The target is a DUF7662 domain-containing protein from Sphingomonadales.

Target sequence: MQEDQAMSKYQMLTQFLDEHRDDKVCMSFVSISELVEGGLPDSAFKHRPWWANRKDGSGSQNLAWQSVGWETKDVNMELDEVTFVRVSDPSPAKSATGAALSIAEAKAGLAANFGVPEDAIEIHIRG

Starting nanobody, numbered sequentially along the chain: EVQLVESGGGLVQAGGSLRLFCAASGFTFKNGYMAWLRQAPGKRREWVADIFGPGLASYADSVKDRFTISRDNAKNTVSLQMNSLKPEDTAIYFCARRRRRRRRRDLSEDELYAYWGQGTQVTVSS

In silico complex, binder last:
């Protein structure tokens, strides 16, 4: 799956959390499953560790929330609910590794930040 | 160009109902959050409700169980059904498109949104 990182099945869950107005949200597994391409796997409904956070930067499904600064806090397997909490300011998910930044990428980021069209951003480099 | 145009506001007696509409253009509507906010005279703008992509809705405590937000992705509209209206619901109501939250510190409501409508007045008389 050559576009897995850009087109992951969890992309809508990631966007939901990244743009969520509050720092905490309790969601049922069914509601979360509606944000996941193909739905949540059976493991999510059966195994509490499926929802675990990872501290070493490795991951799989946990990157759906940890990549944007959220963590799971309370997992209720009896009620099929989990609480997400924002624990850090998000870094841009696509540019977090210190890679070189093009002028186009900078304009896109600034436009999103200030709520203006990209053509309203003008970047000057003194050389 | 991005446009958000609200309609459906007006004068209504307490206990009555109104339905607000917001027509959107100029951006990919079906993804992300659309929201309603309101500003009462002399007060800061406050969040009322929002709805994400496939229809996940959230409400401020003050309007929970009285207001219903919905969206129609085929028509690029979001609406707010307001029932059991009270005088304290009197405000200018704004449709807005959420943007990525970039800082953990509390932001003003205005800083959380990329695009805004001009607003529609709702007045609830007693």
């Amino acid at each position: 799956m050559q576009e897995d990182q850009a087109m992951s099945k969890y992309q809508m869950l990631t966007q939901f959390l990244d743009e969520h107005r509050d720092d905490k949200v309790c969601m049922s597994f069914v509601s979360i499953s509606e944000l996941v391409e193909g739905g949540l796997p059976d493991s999510a409904f059966k195994h509490r560790p499926w929802w675990a956070n990872r501290k070493d930067g490795s991951g799989s499904q946990n990157l759906a929330w940890q990549s944007v600064g959220w963590e799971t806090k309370d997992v209720n397997m009896e009620l099929d609910e989990v609480t997400f909490v924002r624990v850090s300011d998000p870094s841009p998910a696509k540019s977090a590794t210190g890679a070189a930044l093009s002028i186009a990428e900078a304009k896109a980021g600034l436009a999103a930040n200030f709520g203006v069209p990209e053509d309203a951003i003008e970047i000057h480099i003194r050389g | 160009e991005v446009q958000l145009v609200e309609s459906g506001g007006g004068l209504v007696q307490a206990g009555g109902s109104l339905r607000l509409f917001c027509a959107a253009s100029g951006f990919t509507f079906k993804n992300g959050y659309m929201a309603w906010l309101r500003q009462a005279p002399g007060k800061r703008r406050e969040w009322v409700a929002d709805i994400f992509g496939p229809g996940l809705a959230s409400y401020a405590d003050s309007v929970k169980d009285r207001f219903t937000i919905s969206r129609d992705n085929a028509k690029n509209t979001v609406s707010l059904q307001m029932n059991s209206l009270k005088p304290e619901d009197t405000a200018i109501y704004f449709c807005a498109r959420r943007r990525r939250r970039r800082r953990r510190r509390d932001l003003s409501e205005d800083e959380l949104y990329a695009y805004w409508g001009q607003g529609t007045q709702v007045t609830v008389s007693s």

All structures and binding outcomes here are predictions from computed models of the interface, not measurements.

## Variant 1: R105F

The binder's R105, in CDR3, makes no lasting contact with the target. What does an aromatic ring do in its place?

Result: The replacement is predicted to be tolerated, and the starting design stays. F105 finds no steady partner either. The binder shifts and its R100 loses a salt bridge to target D18, apparently at little net cost.

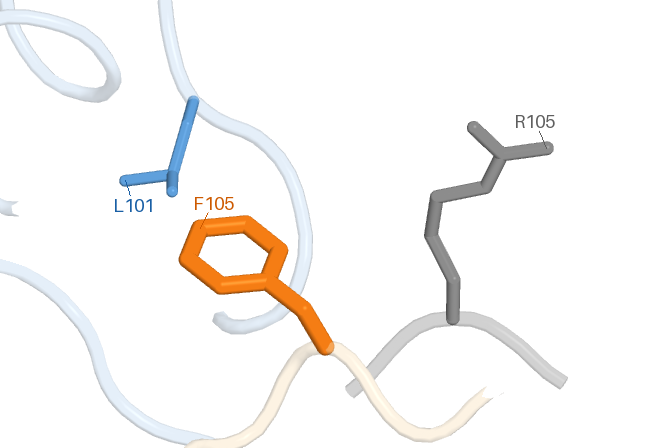
R105F near target L101, with the old side chain gray, the new one orange and the target blue. These views use one predicted model apiece and draw its polar contacts as dashes; the description keeps to bonds found in a majority of the models.

## Variant 2: R100K and R101H

Binder R100 pairs with target D18, while R101 pairs with target D23 and touches R21 and R86. How do lysine and histidine compare?

Result: The variant ranks about level and is not kept. In a shifted pose, K100 only grazes the target and H101 hydrogen-bonds to D18. Binder R102 takes over the salt bridge to D23, so neighbouring arginines may cover for one another.

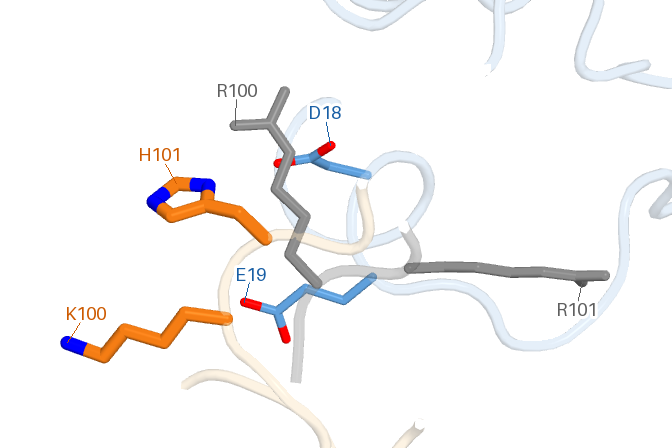
R100K and R101H with target D18 and E19.

## Variant 3: N31T and F52W

Binder N31, in CDR1, brushes target Q15, and F52, in CDR2, rests against target M12, Q15, F16 and L35. What follows from threonine at 31 and a larger ring at 52?

Result: The variant scores below the starting design, and the model cannot place it reliably. Tryptophan may be too bulky for this patch, though N31T could also contribute.

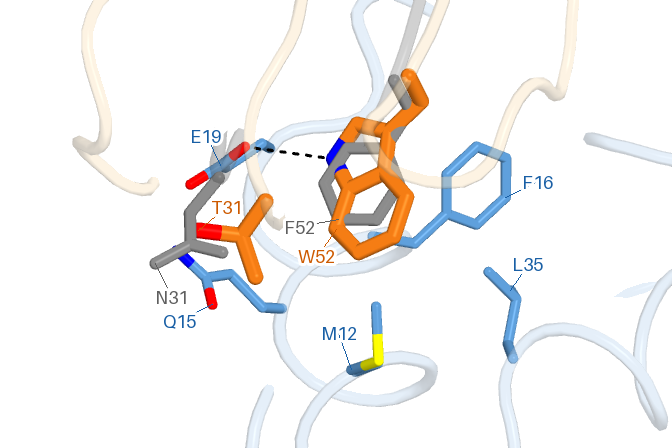
N31T and F52W with target M12, Q15, F16, E19 and L35.

## Variant 4: Y33V and F52V

Binder Y33, in CDR1, lies against target F16, E19 and H20 and hydrogen-bonds to H20. Binder F52 also touches F16. What if both become valine?

Result: The pair is predicted to diminish binding sharply, and no dependable pose emerges. Valine is hydrophobic, but probably too short to cover the surface these rings cover.

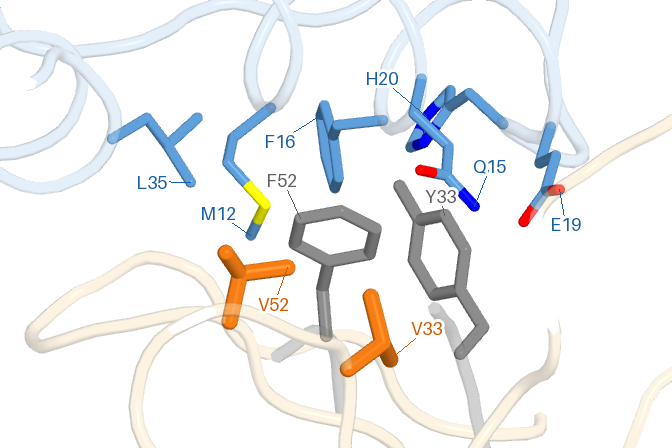
Y33V and F52V with target M12, F16, E19, H20 and L35.

## Variant 5: G32M and F52Q

Binder G32 skims target Q15 and E19, near the patch under F52. How does the design fare with methionine at 32 and glutamine at 52?

Result: It ranks far lower, with no trustworthy placement. A polar amide likely suits this mostly hydrophobic patch poorly, and methionine may crowd CDR1. The two effects cannot be separated.

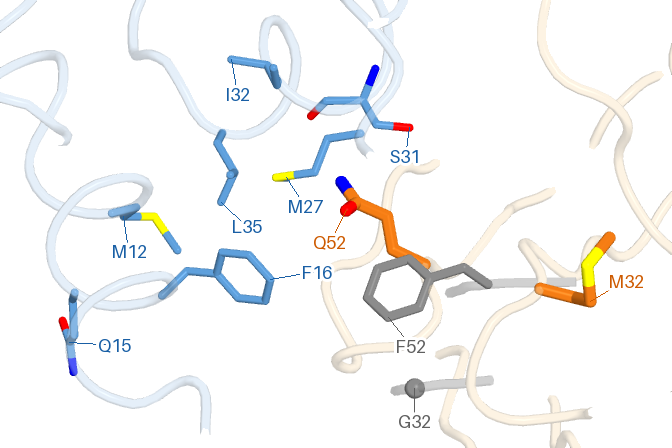
G32M and F52Q with target M12, Q15, F16, M27 and L35.

## Variant 6: Y33F and S108T

Binder Y33 sits on target F16, E19 and H20, while S108, in CDR3, has no steady contact. What happens when the ring loses its hydroxyl and the serine gains a methyl?

Result: This variant is expected to be a much stronger binder and becomes the best design so far. F33 keeps the packing, gives up the hydrogen bond to H20, and bonds to E19 through its own backbone. Binder R101 gains a backbone-to-backbone hydrogen bond with target D18. The ring may seat better without a hydroxyl, although T108, still without a partner, could help indirectly.

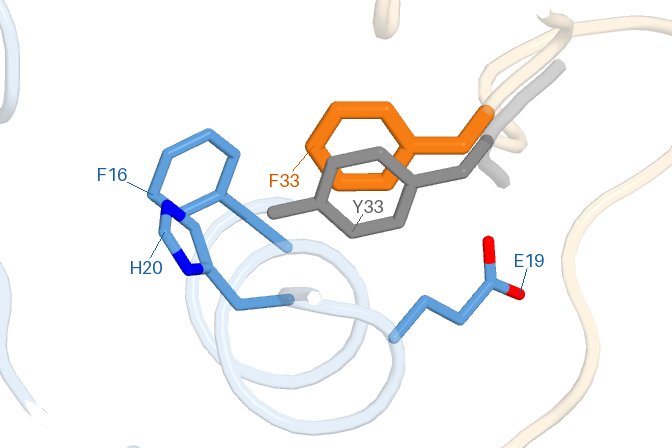
Y33F with target F16, E19 and H20.

## Variant 7: G53S and R104T

In CDR2, binder G53 lightly touches target M12. In CDR3, R104 leans on target R86 and hydrogen-bonds to V87 and D89. What do small hydroxyl-bearing side chains do here?

Result: The variant ranks higher, and both replacements are carried forward. T104 lies against target R86, S88 and D89 and adds a side-chain hydrogen bond to D89. S53 only brushes target L35, while binder L56 gains contact with target M27. Removing a positive charge beside R86 may help, but neither replacement is tested alone.

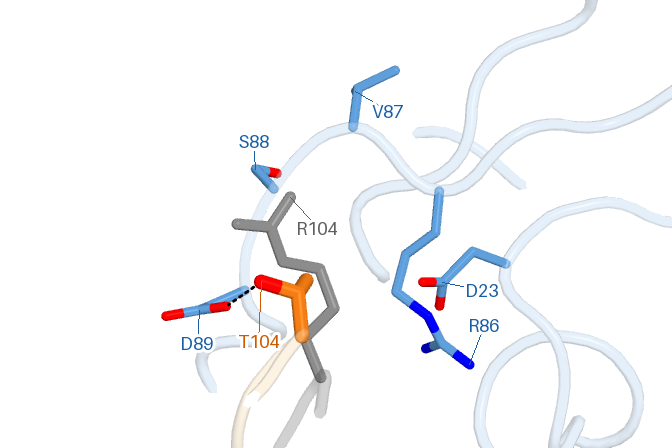
R104T with target D23, R86, V87, S88 and D89.

## Variant 8: F33A and S53A

Binder F33 covers target F16, E19 and H20, and S53 just reaches target L35. What if both are trimmed to alanine?

Result: The change is predicted to be severely damaging, and the binder's position becomes uncertain. Losing the ring seems the likelier cause, since the serine touches so little.

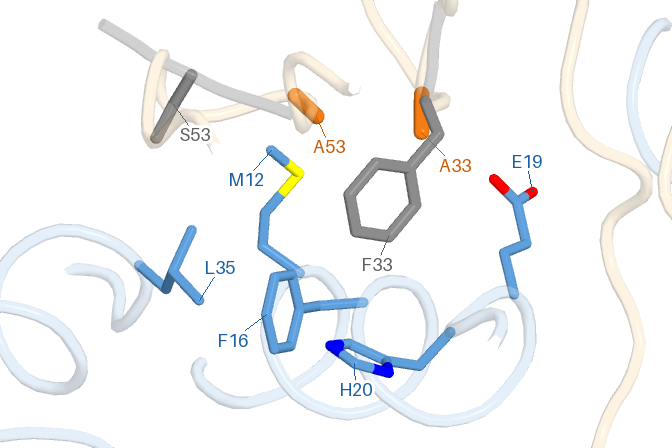
F33A and S53A laid onto the earlier pose, with target M12, F16, E19, H20 and L35.

## Variant 9: R101S

Binder R101 hydrogen-bonds to the target backbone at D18 and R21, pairs with D23, and lies against the like-charged R86. How does a serine fare there?

Result: It scores about even with the best design so far and is not adopted. S101 hardly reaches the target, but the pose shifts so that binder R102 forms a salt bridge with target D18 and binder R100 hydrogen-bonds to target Q15. The neighbours again appear to compensate.

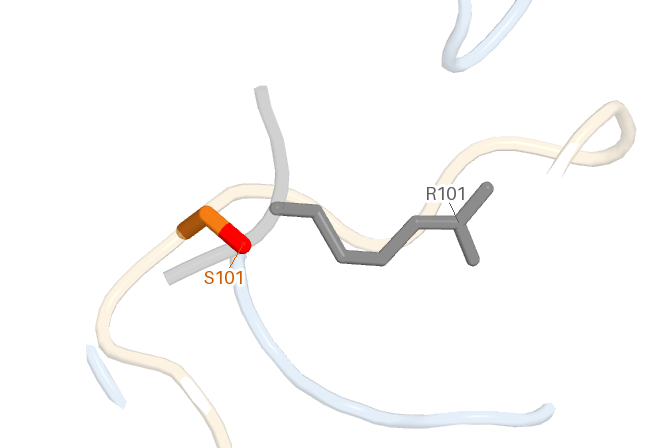
R101S, with the old binder laid onto the new pose and no target residue close enough to draw.

## Variant 10: F33A

Binder F33 again gives up the ring that meets target F16, E19 and H20, this time with S53 retained. What does alanine do on its own?

Result: The variant scores far below the best design so far. A33 merely grazes E19, the pose moves, and binder R100 and R101 lose contacts with target D18. This replacement alone is enough for a large drop, suggesting that the ring also positions the surrounding loops.

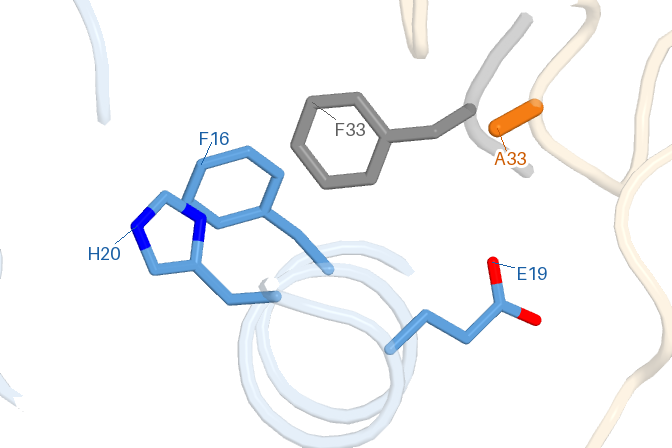
F33A with target F16, E19 and H20.

## Variant 11: R98D and R100L

Binder R98 lies along target E19 and R21 and hydrogen-bonds to the E19 backbone. R100 pairs with target D18 and touches P92. What comes of making one acidic and the other hydrophobic?

Result: A far weaker binder is expected, with no reliable pose. Aspartate may be repelled by the acidic D18 and E19, while leucine offers them no complementary charge.

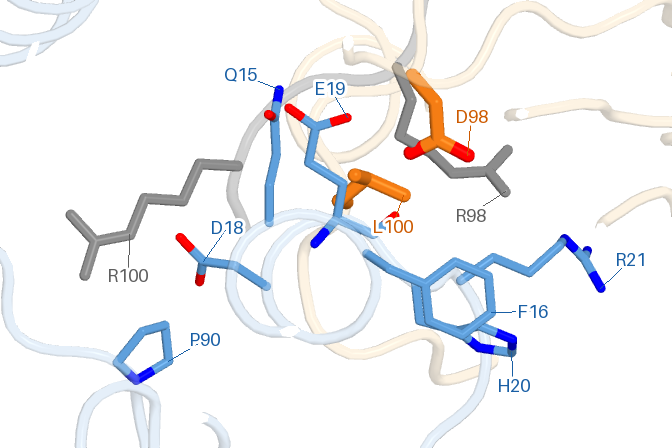
R98D and R100L laid onto the earlier pose, with target Q15, D18, E19, H20 and R21.

## Variant 12: L56I and E109L

Binder L56 nestles against target F16, M27 and L35, and E109, in CDR3, forms a salt bridge with target R21. How do isoleucine and leucine serve in their places?

Result: The variant ranks much lower. In a shifted pose, I56 keeps F16 and L35 but loses M27, and L109 has no steady partner. Binder D50 pairs with R21 instead. The loss of the original salt bridge, the altered branching at 56, or both may be responsible.

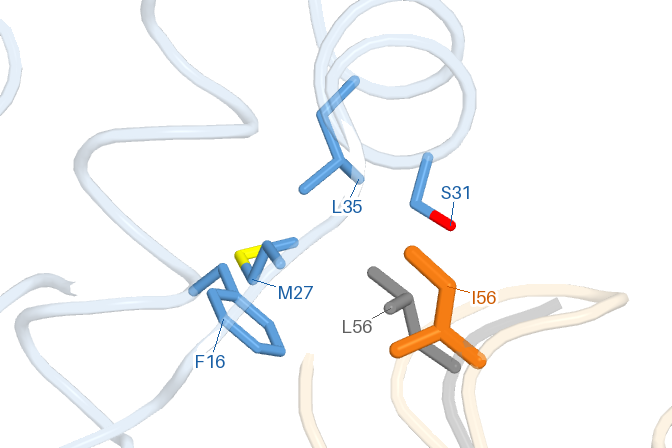
L56I with target F16, M27, S31 and L35.

## Variant 13: R103G

Binder R103 makes only glancing contact with target D89 and P90. What happens when its side chain is removed?

Result: The replacement is predicted to boost binding and joins the best design so far. G103 only skims target D18 and V68, but binder R100 now meets target Q15, and the backbone of binder R102 hydrogen-bonds to D18. Binder T104 gives up some contacts. Glycine's flexibility may let CDR3 settle against the target helix.

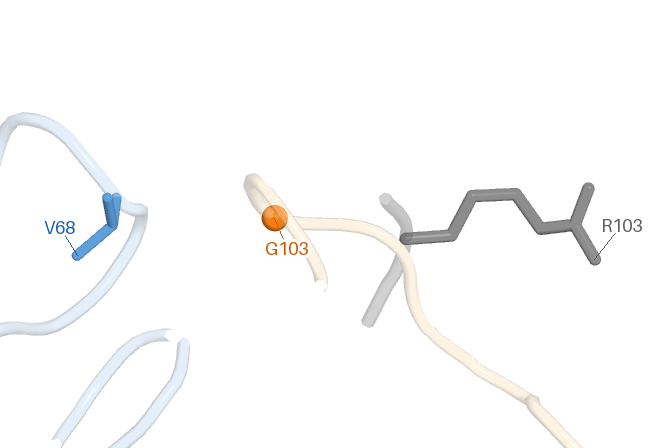
R103G with target V68.

## Variant 14: F33Q and R101Y

Binder F33 rests on target F16, E19 and H20, while R101 contacts target D18, R21 and R86. What if 33 turns polar and 101 aromatic?

Result: Predicted binding is greatly diminished. Q33 hydrogen-bonds to E19 but lacks the ring's packing, and the pose shifts, with Y101 against target N113. The drop fits a need for a ring at 33, though tyrosine may share the blame.

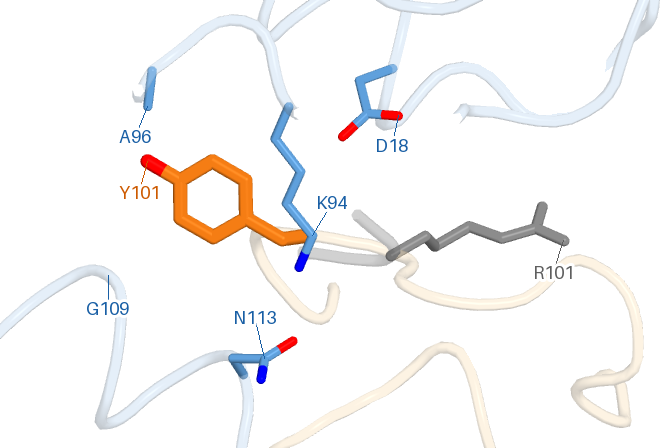
R101Y with target D18, K94, A96, G109 and N113.

## Variant 15: D106G

Binder D106, in CDR3, has no regular partner on the target. What does glycine do at this point in the loop?

Result: The variant ranks lower. G106 has no partner either. Binder R100 and L112 lose their packing against target Q15 and R21, respectively, while binder R101 and R102 gain polar contacts. These mixed changes do not clearly explain the outcome; the aspartate may help shape the loop.

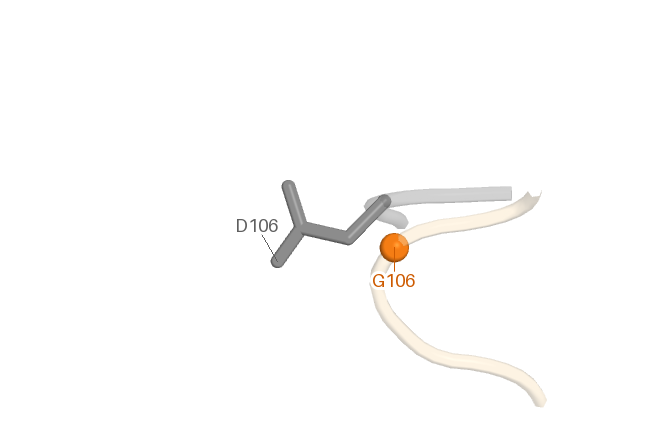
D106G, with no target residue near enough to show.

## Variant 16: R100N and R101K

Binder R100 now spans target Q15, D18 and E19, with a salt bridge to D18, and R101 touches target D18, R21 and R86. How do asparagine and lysine compare?

Result: The pair is predicted to be highly damaging. Both new residues scarcely reach the target. Since serine is tolerated at 101 and lysine at 100 in earlier designs, losing the positive charge at 100 is the likelier cause.

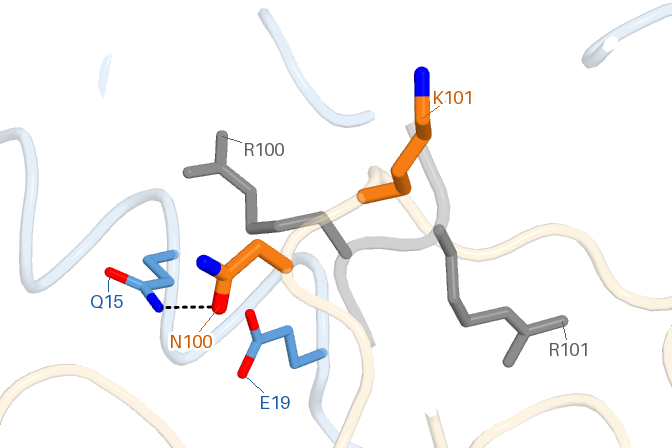
R100N and R101K with target Q15 and E19.

## Variant 17: R97L and R100T

Binder R97 brushes target Q15 and E19, beside the salt bridge between R100 and target D18. What happens when both binder positions become neutral?

Result: The variant scores far below the best design so far. Neither new residue holds a contact, the pose shifts, and binder F33 and R101 lose hydrogen bonds to the target. This again suggests that charge at 100 matters, although R97L may contribute.

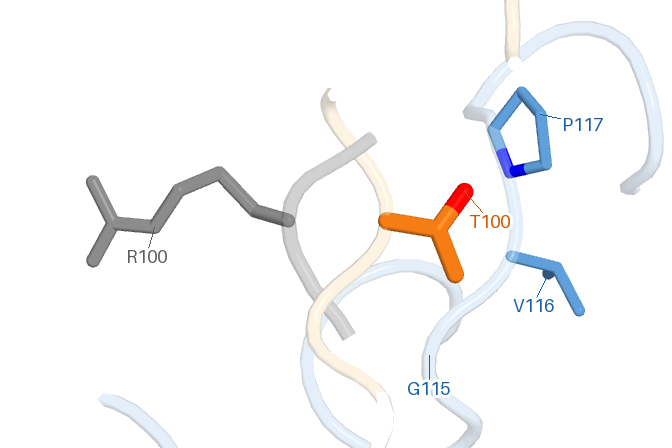
R100T, with the old binder laid onto the new pose near target G115, V116 and P117.

## What this target wants

The best design overall is variant 13, which carries Y33F, G53S, R103G, R104T and S108T. It ranks far higher than the start, and its interface is modelled with confidence.

Final sequence: EVQLVESGGGLVQAGGSLRLFCAASGFTFKNGFMAWLRQAPGKRREWVADIFSPGLASYADSVKDRFTISRDNAKNTVSLQMNSLKPEDTAIYFCARRRRRRGTRDLTEDELYAYWGQGTQVTVSS

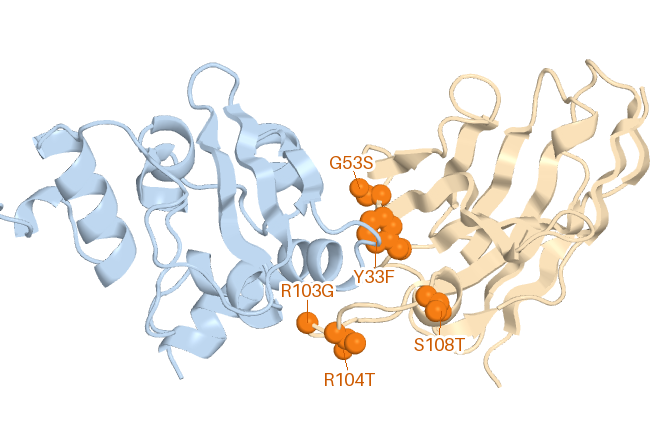
The final complex, with the target pale blue, the binder pale orange and side chains that differ from the start as orange spheres.

The predictions favor hydrophobic cover for the target's helical surface around M12, F16 and L35, supplied by binder F33, F52 and L56. The evidence is clearest for a ring at 33, with phenylalanine in the highest-ranking designs. Every variant that replaces F52 or L56 ranks lower, though each also carries another replacement.

Beside this patch, they favor complementary charge: binder R98 and a positive residue at 100 facing target E19 and D18, and an acidic residue at 109 facing target R21. These preferences are inferred from paired replacements. Elsewhere in the binder's CDR3, 101 tolerates serine, 105 tolerates phenylalanine, and 103 does better as glycine. Threonine at 104 is favored together with serine at 53.

The predictions argue against small or polar substitutes for the binder's rings at 33 and 52, neutral residues at 100, and glycine at 106, a position that matters even without steady contact with the target.